Target, UPF0250 protein AMJ58_02220 from unclassified Gammaproteobacteria (possibly a single domain of it): MSGHDDLFEFPCEFPIKVMGHDTEAFRSLTLAIVERHAGPLPATRISQRSSSRGRFLSMTYTITAQSRDQLDDIYRELSASGVVLVAL

Starting nanobody (VHH), numbered sequentially along the chain rather than by an antibody scheme: QVQLQESGGGLVQAGGSLRLSCAASGTLRRVLHMGWYRQAPGKEREFVAAINFLGFLFYADSVKGRFTISRDNAKNTVYLQMNSLKPEDTAVYYCAVTILGKGSSDSDEYWGQGTQVTVSS

Computed backbone of the complex, before any changes:
């Protein structure tokens, strides 16, 4: 949907959404990955939502994305973490 | 501002294949991701597959190896190729697009009306 029509201009506010099982490892590792690339995030840039059954957790980390390469690196690490079922 | 039109659902025997299409029209700027969700009777809507603006592909564990998501940027269309279908794949399949909204942390979600997939044994 965005190949030759990519309209993202950097820097921009970008909401990184990850989903996984609701575990401390999921919460701590996903935050650590994002902060390693984007710097510390205040609580106002972190939100969460659980499923109606409480088995899954969605975390949204809103960063000021500096480049496509930065986002590529974040998504690659999230995907490789072993705790992320979906990264959107 | 975004309209989604799904097609390709139907009745198929177990082991068969279907290809779903989702054509997006309207204002398609700053699309974060596009994907497929499904809902069987009496169950919560569940994630199936998605492709984000960077080209990363994501699949639910239950469909890995059987389903393939792809896109055609020229047509603003995303596809779901469903192979080796099982009766438990029976559901209404929804296309969804998420676009970065006006606010710094906002996003807008647009959903199709859904297409029925029924897999008979």
């Amino acid at each position: 949907m965005s190949g030759h029509d990519d309209l993202f201009e950097f820097p921009c506010e970008f909401p990184i959404k990850v989903m996984g099982h609701d575990t401390e490892a999921f919460r701590s590792l996903t935050l650590a990955i994002v902060e390693r690339h984007a710097g510390p995030l205040p609580a106002t840039r972190i939100s969460q939502r659980s499923s109606s059954r409480g088995r899954f957790l969605s975390m949204t980390y809103t960063i000021t994305a500096q480049s496509r390469d930065q986002l590529d690196d974040i998504y690659r690490e999230l995907s490789a973490s072993g705790v992320v079922l979906v990264a959107l | 501002q975004v309209q989604l039109q799904e097609s390709g659902g139907g009745l198929v025997q177990a082991g068969g294949s279907l290809r779903l299409s989702c054509a997006a029209s309207g204002t398609l700027r700053r699309v974060l991701h596009m994907g497929w969700y499904r809902q069987a009777p009496g169950k919560e809507r569940e994630f199936v597959a998605a492709i984000n603006f960077l080209g990363f592909l994501f699949y639910a564990d239950s469909v890995k190896g059987r389903f393939t998501i792809s896109r055609d940027n020229a047509k603003n269309t995303v596809y779901l190729q469903m192979n080796s279908l099982k009766p438990e794949d029976t559901a209404v399949y929804y296309c969804a697009v998420t676009i970065l909204g006006k606010g710094s942390s906002d996003s807008d979600e647009y959903w199709g009306q859904g297409t029925q997939v029924t897999v008979s044994s």

The site spanned a helical face of the target (R68, L71, D72, Y75, R76, S79), strand residues including E13 to P15 and L85 to L88, and loop residues near the N terminus and at S52 and R53. In the starting design, the binder's CDR1 lay mainly against target F8, F14, P15 and L88, CDR2 covered the helical face and reached V86 and A87, and CDR3 touched F8, E13 and P15. All structures and binding outcomes here were computed, not measured.

Each round made one replacement in the binder and compared the result with the incumbent, the best design up to that point.

The first round tried L54I in CDR2, and predicted binding deteriorated. Leucine had rested against target R68, L71, D72 and Y75. Isoleucine kept all four neighbours and added a backbone hydrogen bond to R68, so the contacts did not explain the loss. Branching closer to the backbone may have made for a less comfortable fit against the helix.

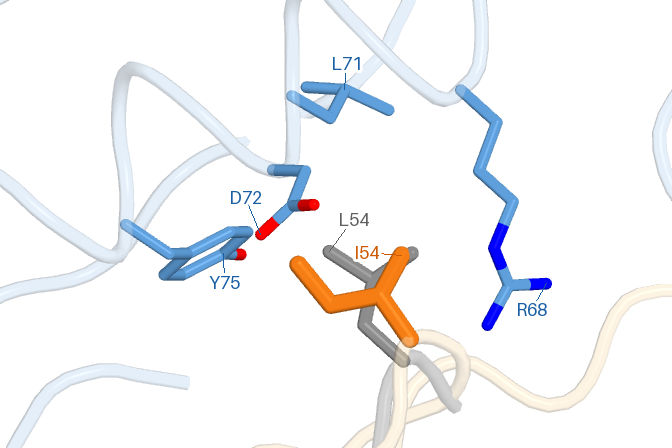
L54I beside target R68, L71, D72 and Y75, with the old side chain in gray, the new one in orange and target residues in blue. In every panel, a dashed line is a polar contact in that particular model; the description keeps to bonds found in a majority of the models.

When R30K was introduced into CDR1, predicted binding was essentially unchanged. Arginine had lain against target F8, and lysine touched both F8 and L7. Each has a long aliphatic stem and a positive tip, which probably made them interchangeable here. The incumbent kept R30.

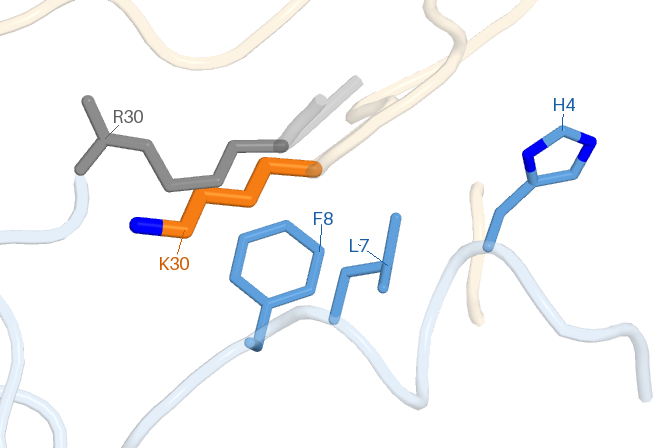
R30K with target H4, L7 and F8.

The N52I variant, altered in CDR2, was predicted to associate with the target more readily than the incumbent. Asparagine had only grazed target Y75 and A87, whereas isoleucine settled against Y75 and L88, and binder F58 gained contact with target S79. A nonpolar side chain likely suited the space between an aromatic ring and a leucine better than a polar amide did. This design became the incumbent.

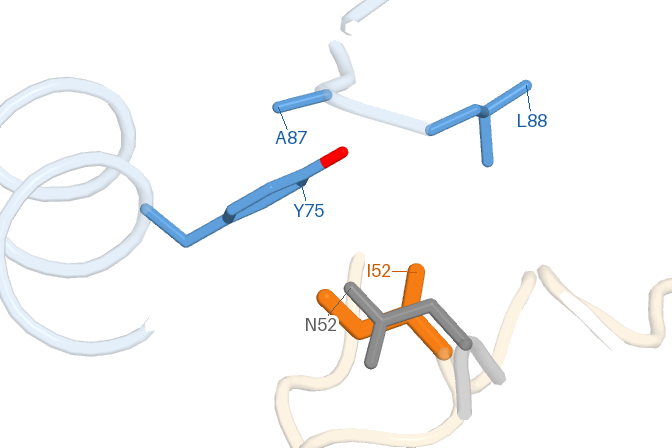
N52I with target Y75, A87 and L88.

G55Y, also in CDR2, left the modelled hold on the target much looser. Glycine had made no lasting contact. Tyrosine formed a hydrogen bond to target D72, and binder F53 picked up target F10, but binder L54 came away from L71, D72 and Y75. The ring may have crowded the loop, or the loop may have needed a backbone shape that glycine adopts easily.

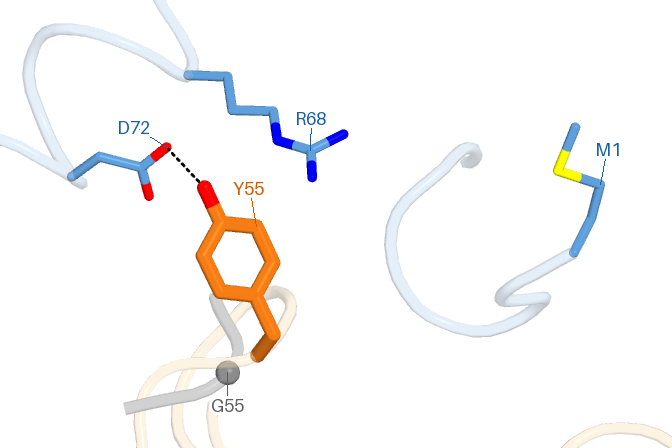
G55Y with target M1, R68 and D72.

For L100I in CDR3, the result was a decline in predicted binding. Both side chains sat against target F8 and P15, so no lost contact accounted for it. The two residues are isomers, which suggested that shape mattered here as well as hydrophobicity.

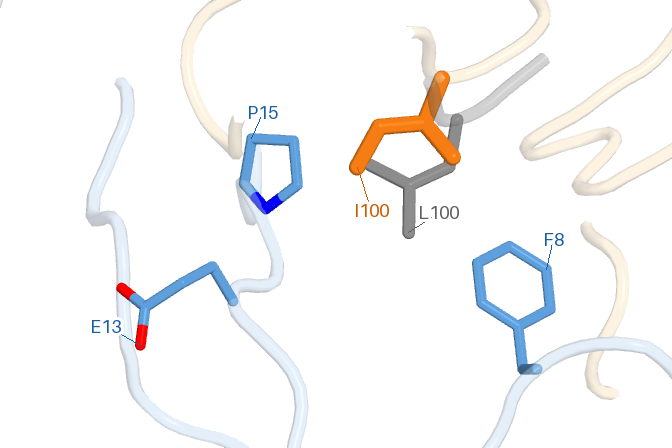
L100I with target F8, E13 and P15.

With L54V in CDR2, computed binding weakened. Valine still met target R68 and Y75 but lost leucine's contacts with L71 and D72, plausibly because it is one carbon shorter. Since isoleucine had also fallen short with every contact intact, the early branch point that both share may have been a further handicap.

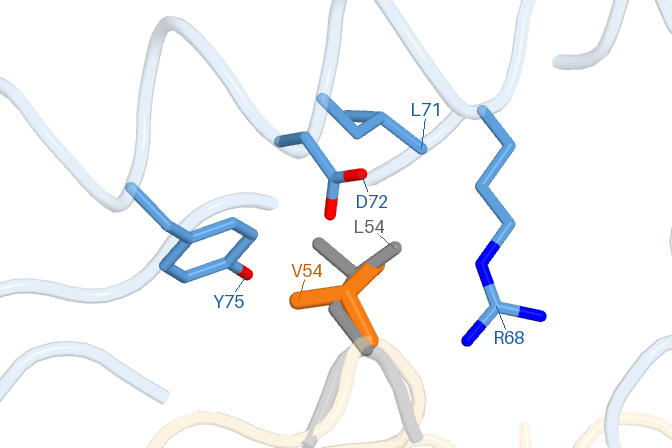
L54V with target R68, L71, D72 and Y75.

The CDR1 variant H33F was expected to bind far less readily than the incumbent. Phenylalanine leaned on target L88 just as histidine had, and binder L28 gained a backbone hydrogen bond to target H4. These contacts offered no reason for so large a drop. Histidine's smaller, polar ring may have fitted its surroundings in a way that a phenyl ring could not.

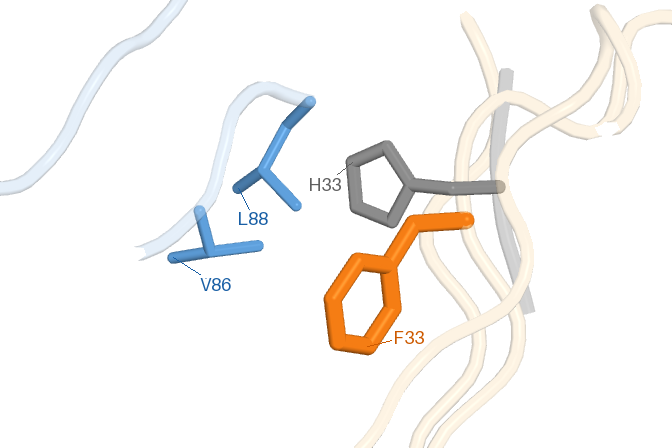
H33F with target V86 and L88.

R30T in CDR1 loosened the predicted grip on the target. Threonine touched target L7 in place of F8, and binder L100 lost target P15, although framework E44 gained contact with target R53, including a hydrogen bond to its backbone. Given that lysine had been tolerated, position 30 seemed to need the length to reach F8, and perhaps the positive charge too.

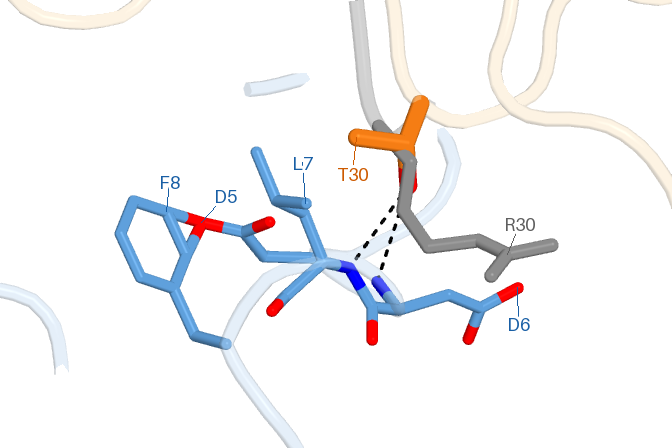
R30T with target D5, D6, L7 and F8.

The verdict on G101R in CDR3 was that predicted binding improved. Neither glycine nor arginine made a persistent contact with the target. Elsewhere, binder E44 came against target R53 and binder L54 lost D72, which did not readily explain the gain. Arginine may have restricted the loop's flexibility or offered a distant attraction to acidic target residues. The variant took over as incumbent, now carrying N52I and G101R.

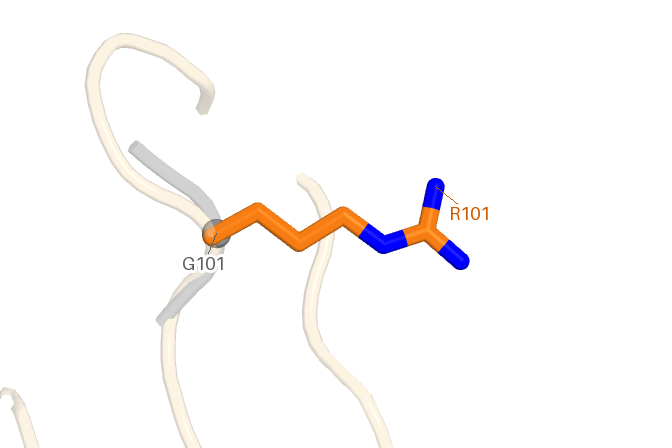
G101R, with no target residue close enough to be drawn.

When S105T was made in CDR3, modelled binding was weakened. Serine had by then been lying against target E13, and threonine did the same. The contacts gave no explanation, though the extra branch may have been awkward so close to the target strand.

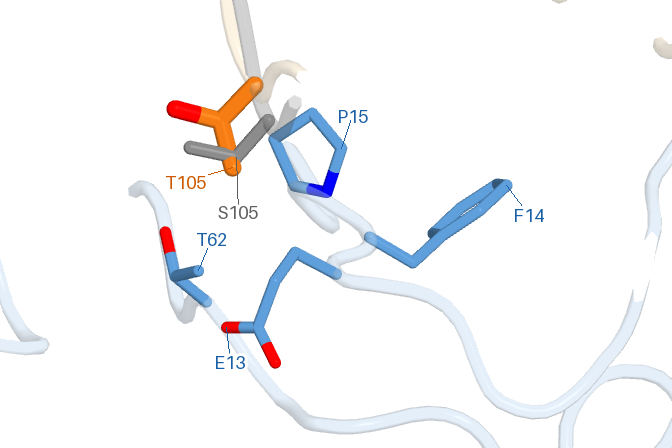
S105T with target E13, F14, P15 and T62.

The S105A variant was predicted to associate about as readily as the incumbent. Alanine kept the contact with target E13 and added P15. Read alongside threonine, this suggested that small size mattered more than the hydroxyl group. S105 stayed.

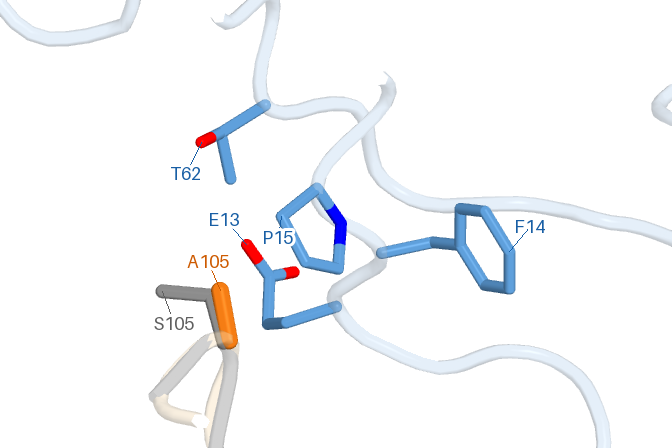
S105A with target E13, F14, P15 and T62.

F56Y in CDR2 left the computed hold about as it was. Phenylalanine had contacted target D72, Y75 and R76. Tyrosine kept the latter two and hydrogen bonded to both the side chain and backbone of D72. Binder L54 regained D72 and binder R30 formed a backbone hydrogen bond with target D6, while binder E44 lost R53. The new bonds may merely have repaid the cost of stripping water from the polar groups, and the replacement was not kept.

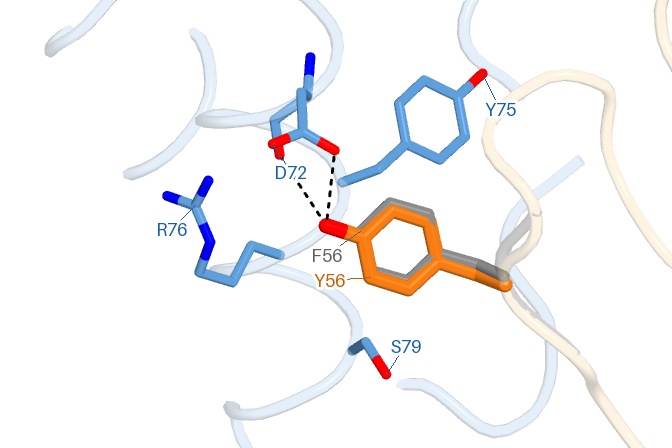
F56Y with target D72, Y75, R76 and S79.

In the round that tried L54R in CDR2, predicted binding deteriorated sharply. Arginine formed a salt bridge with target D72, but it also brought a positive charge close to R68 and gave up leucine's contacts with L71 and Y75. Binder F53 picked up L71. Repulsion and the loss of nonpolar packing probably outweighed the salt bridge.

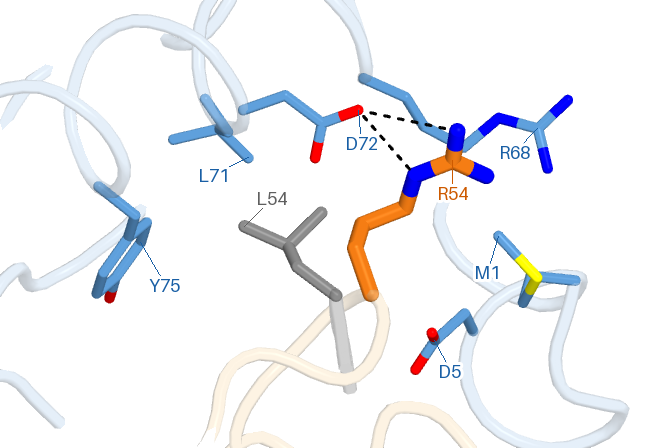
L54R with target M1, D5, R68, L71, D72 and Y75.

Once L100F was placed in CDR3, computed binding was greatly weakened. Phenylalanine retained target F8 and P15 and added E13, and binder K102 gained a salt bridge with target E9. The additional contacts did not account for the decline. Together with the isoleucine result, it pointed to a spot that matched leucine's shape and took poorly to either a rigid ring or an earlier branch.

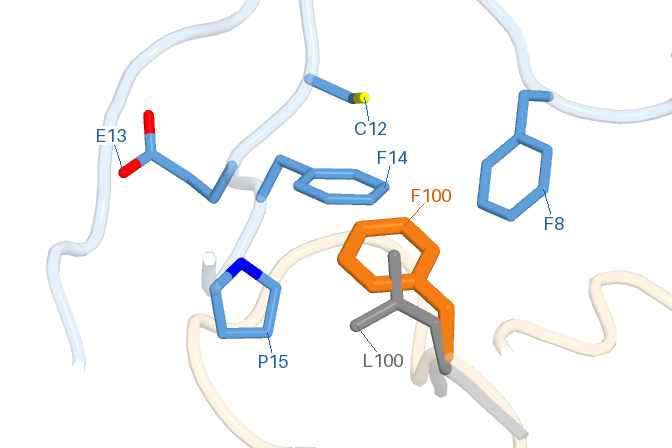
L100F with target F8, C12, E13, F14 and P15.

The CDR1 variant V31I was expected to bind about as well as the incumbent. Valine and isoleucine both touched only target M1, at the very start of the chain, where one more carbon apparently made little difference. V31 was retained.

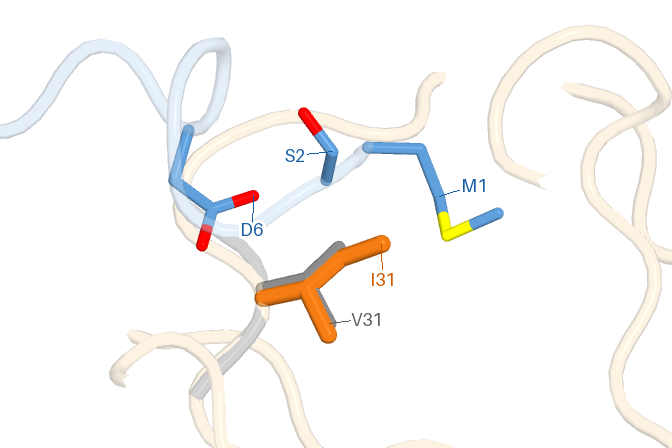
V31I with target M1, S2 and D6.

F56M in CDR2 made the predicted hold on the target tighter. Methionine stayed against target Y75 and R76 but dropped phenylalanine's contact with D72. Around it, binder F53 gained L71, binder L54 exchanged L71 for D72, and binder E44 lost R53. A slim, flexible side chain may have let the loop settle on the helix better than either aromatic ring had. This variant became the incumbent.

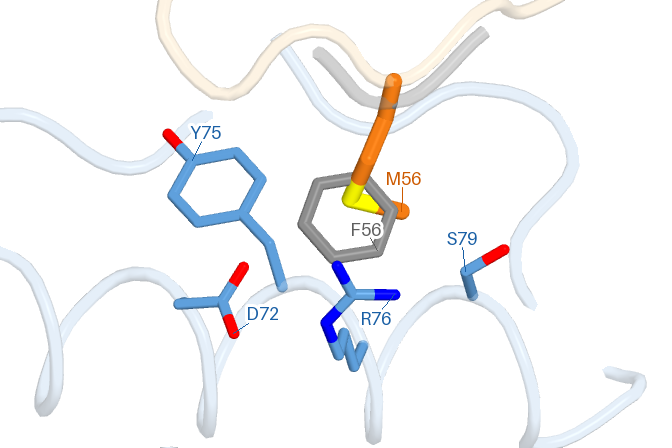
F56M with target D72, Y75, R76 and S79.

The best design overall carried N52I, G101R and F56M. It was predicted to bind far better than the start, and its interface was modelled with confidence.

Final sequence: QVQLQESGGGLVQAGGSLRLSCAASGTLRRVLHMGWYRQAPGKEREFVAAIIFLGMLFYADSVKGRFTISRDNAKNTVYLQMNSLKPEDTAVYYCAVTILRKGSSDSDEYWGQGTQVTVSS

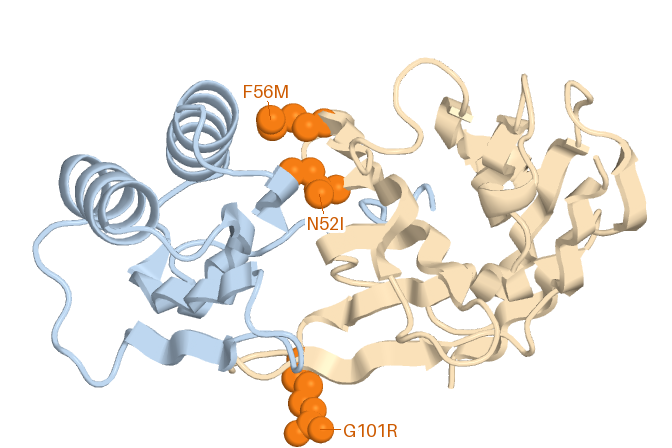
The final complex, with the target in pale blue, the binder in pale orange and side chains that differ from the start as orange spheres.

Overall, the predictions favored well-fitted nonpolar side chains on two patches of this target. On the helical face and adjacent strand, CDR2 carried the interface: I52 against target Y75 and L88, F53 against L71 and Y75, L54 against R68, D72 and Y75, M56 against Y75 and R76, and F58 against S79, V86 and A87. Position 52 did better with isoleucine than with an amide, 54 did best with leucine, and 56 preferred flexible methionine to a ring. Nearby, binder H33 was favored over phenylalanine against target L88, and G55 over tyrosine.

The second patch, target F8, F14 and P15, was covered by binder R30, L32, F53 and L100, although L32 and F53 were never varied. The predictions favored a long, basic side chain at 30, leucine at 100 and a small residue at 105. Arginine was preferred to glycine at 101 despite making no steady contact, and 31 accepted valine or isoleucine.

They argued against beta-branched residues at binder positions 30, 54, 100 and 105, bulky aromatic replacements at 33, 55 and 100, and a positive charge at 54 beside target R68. New hydrogen bonds or a salt bridge to target D72 never improved predicted binding, and the variants that gained them while losing nonpolar contact with the helix fared much worse.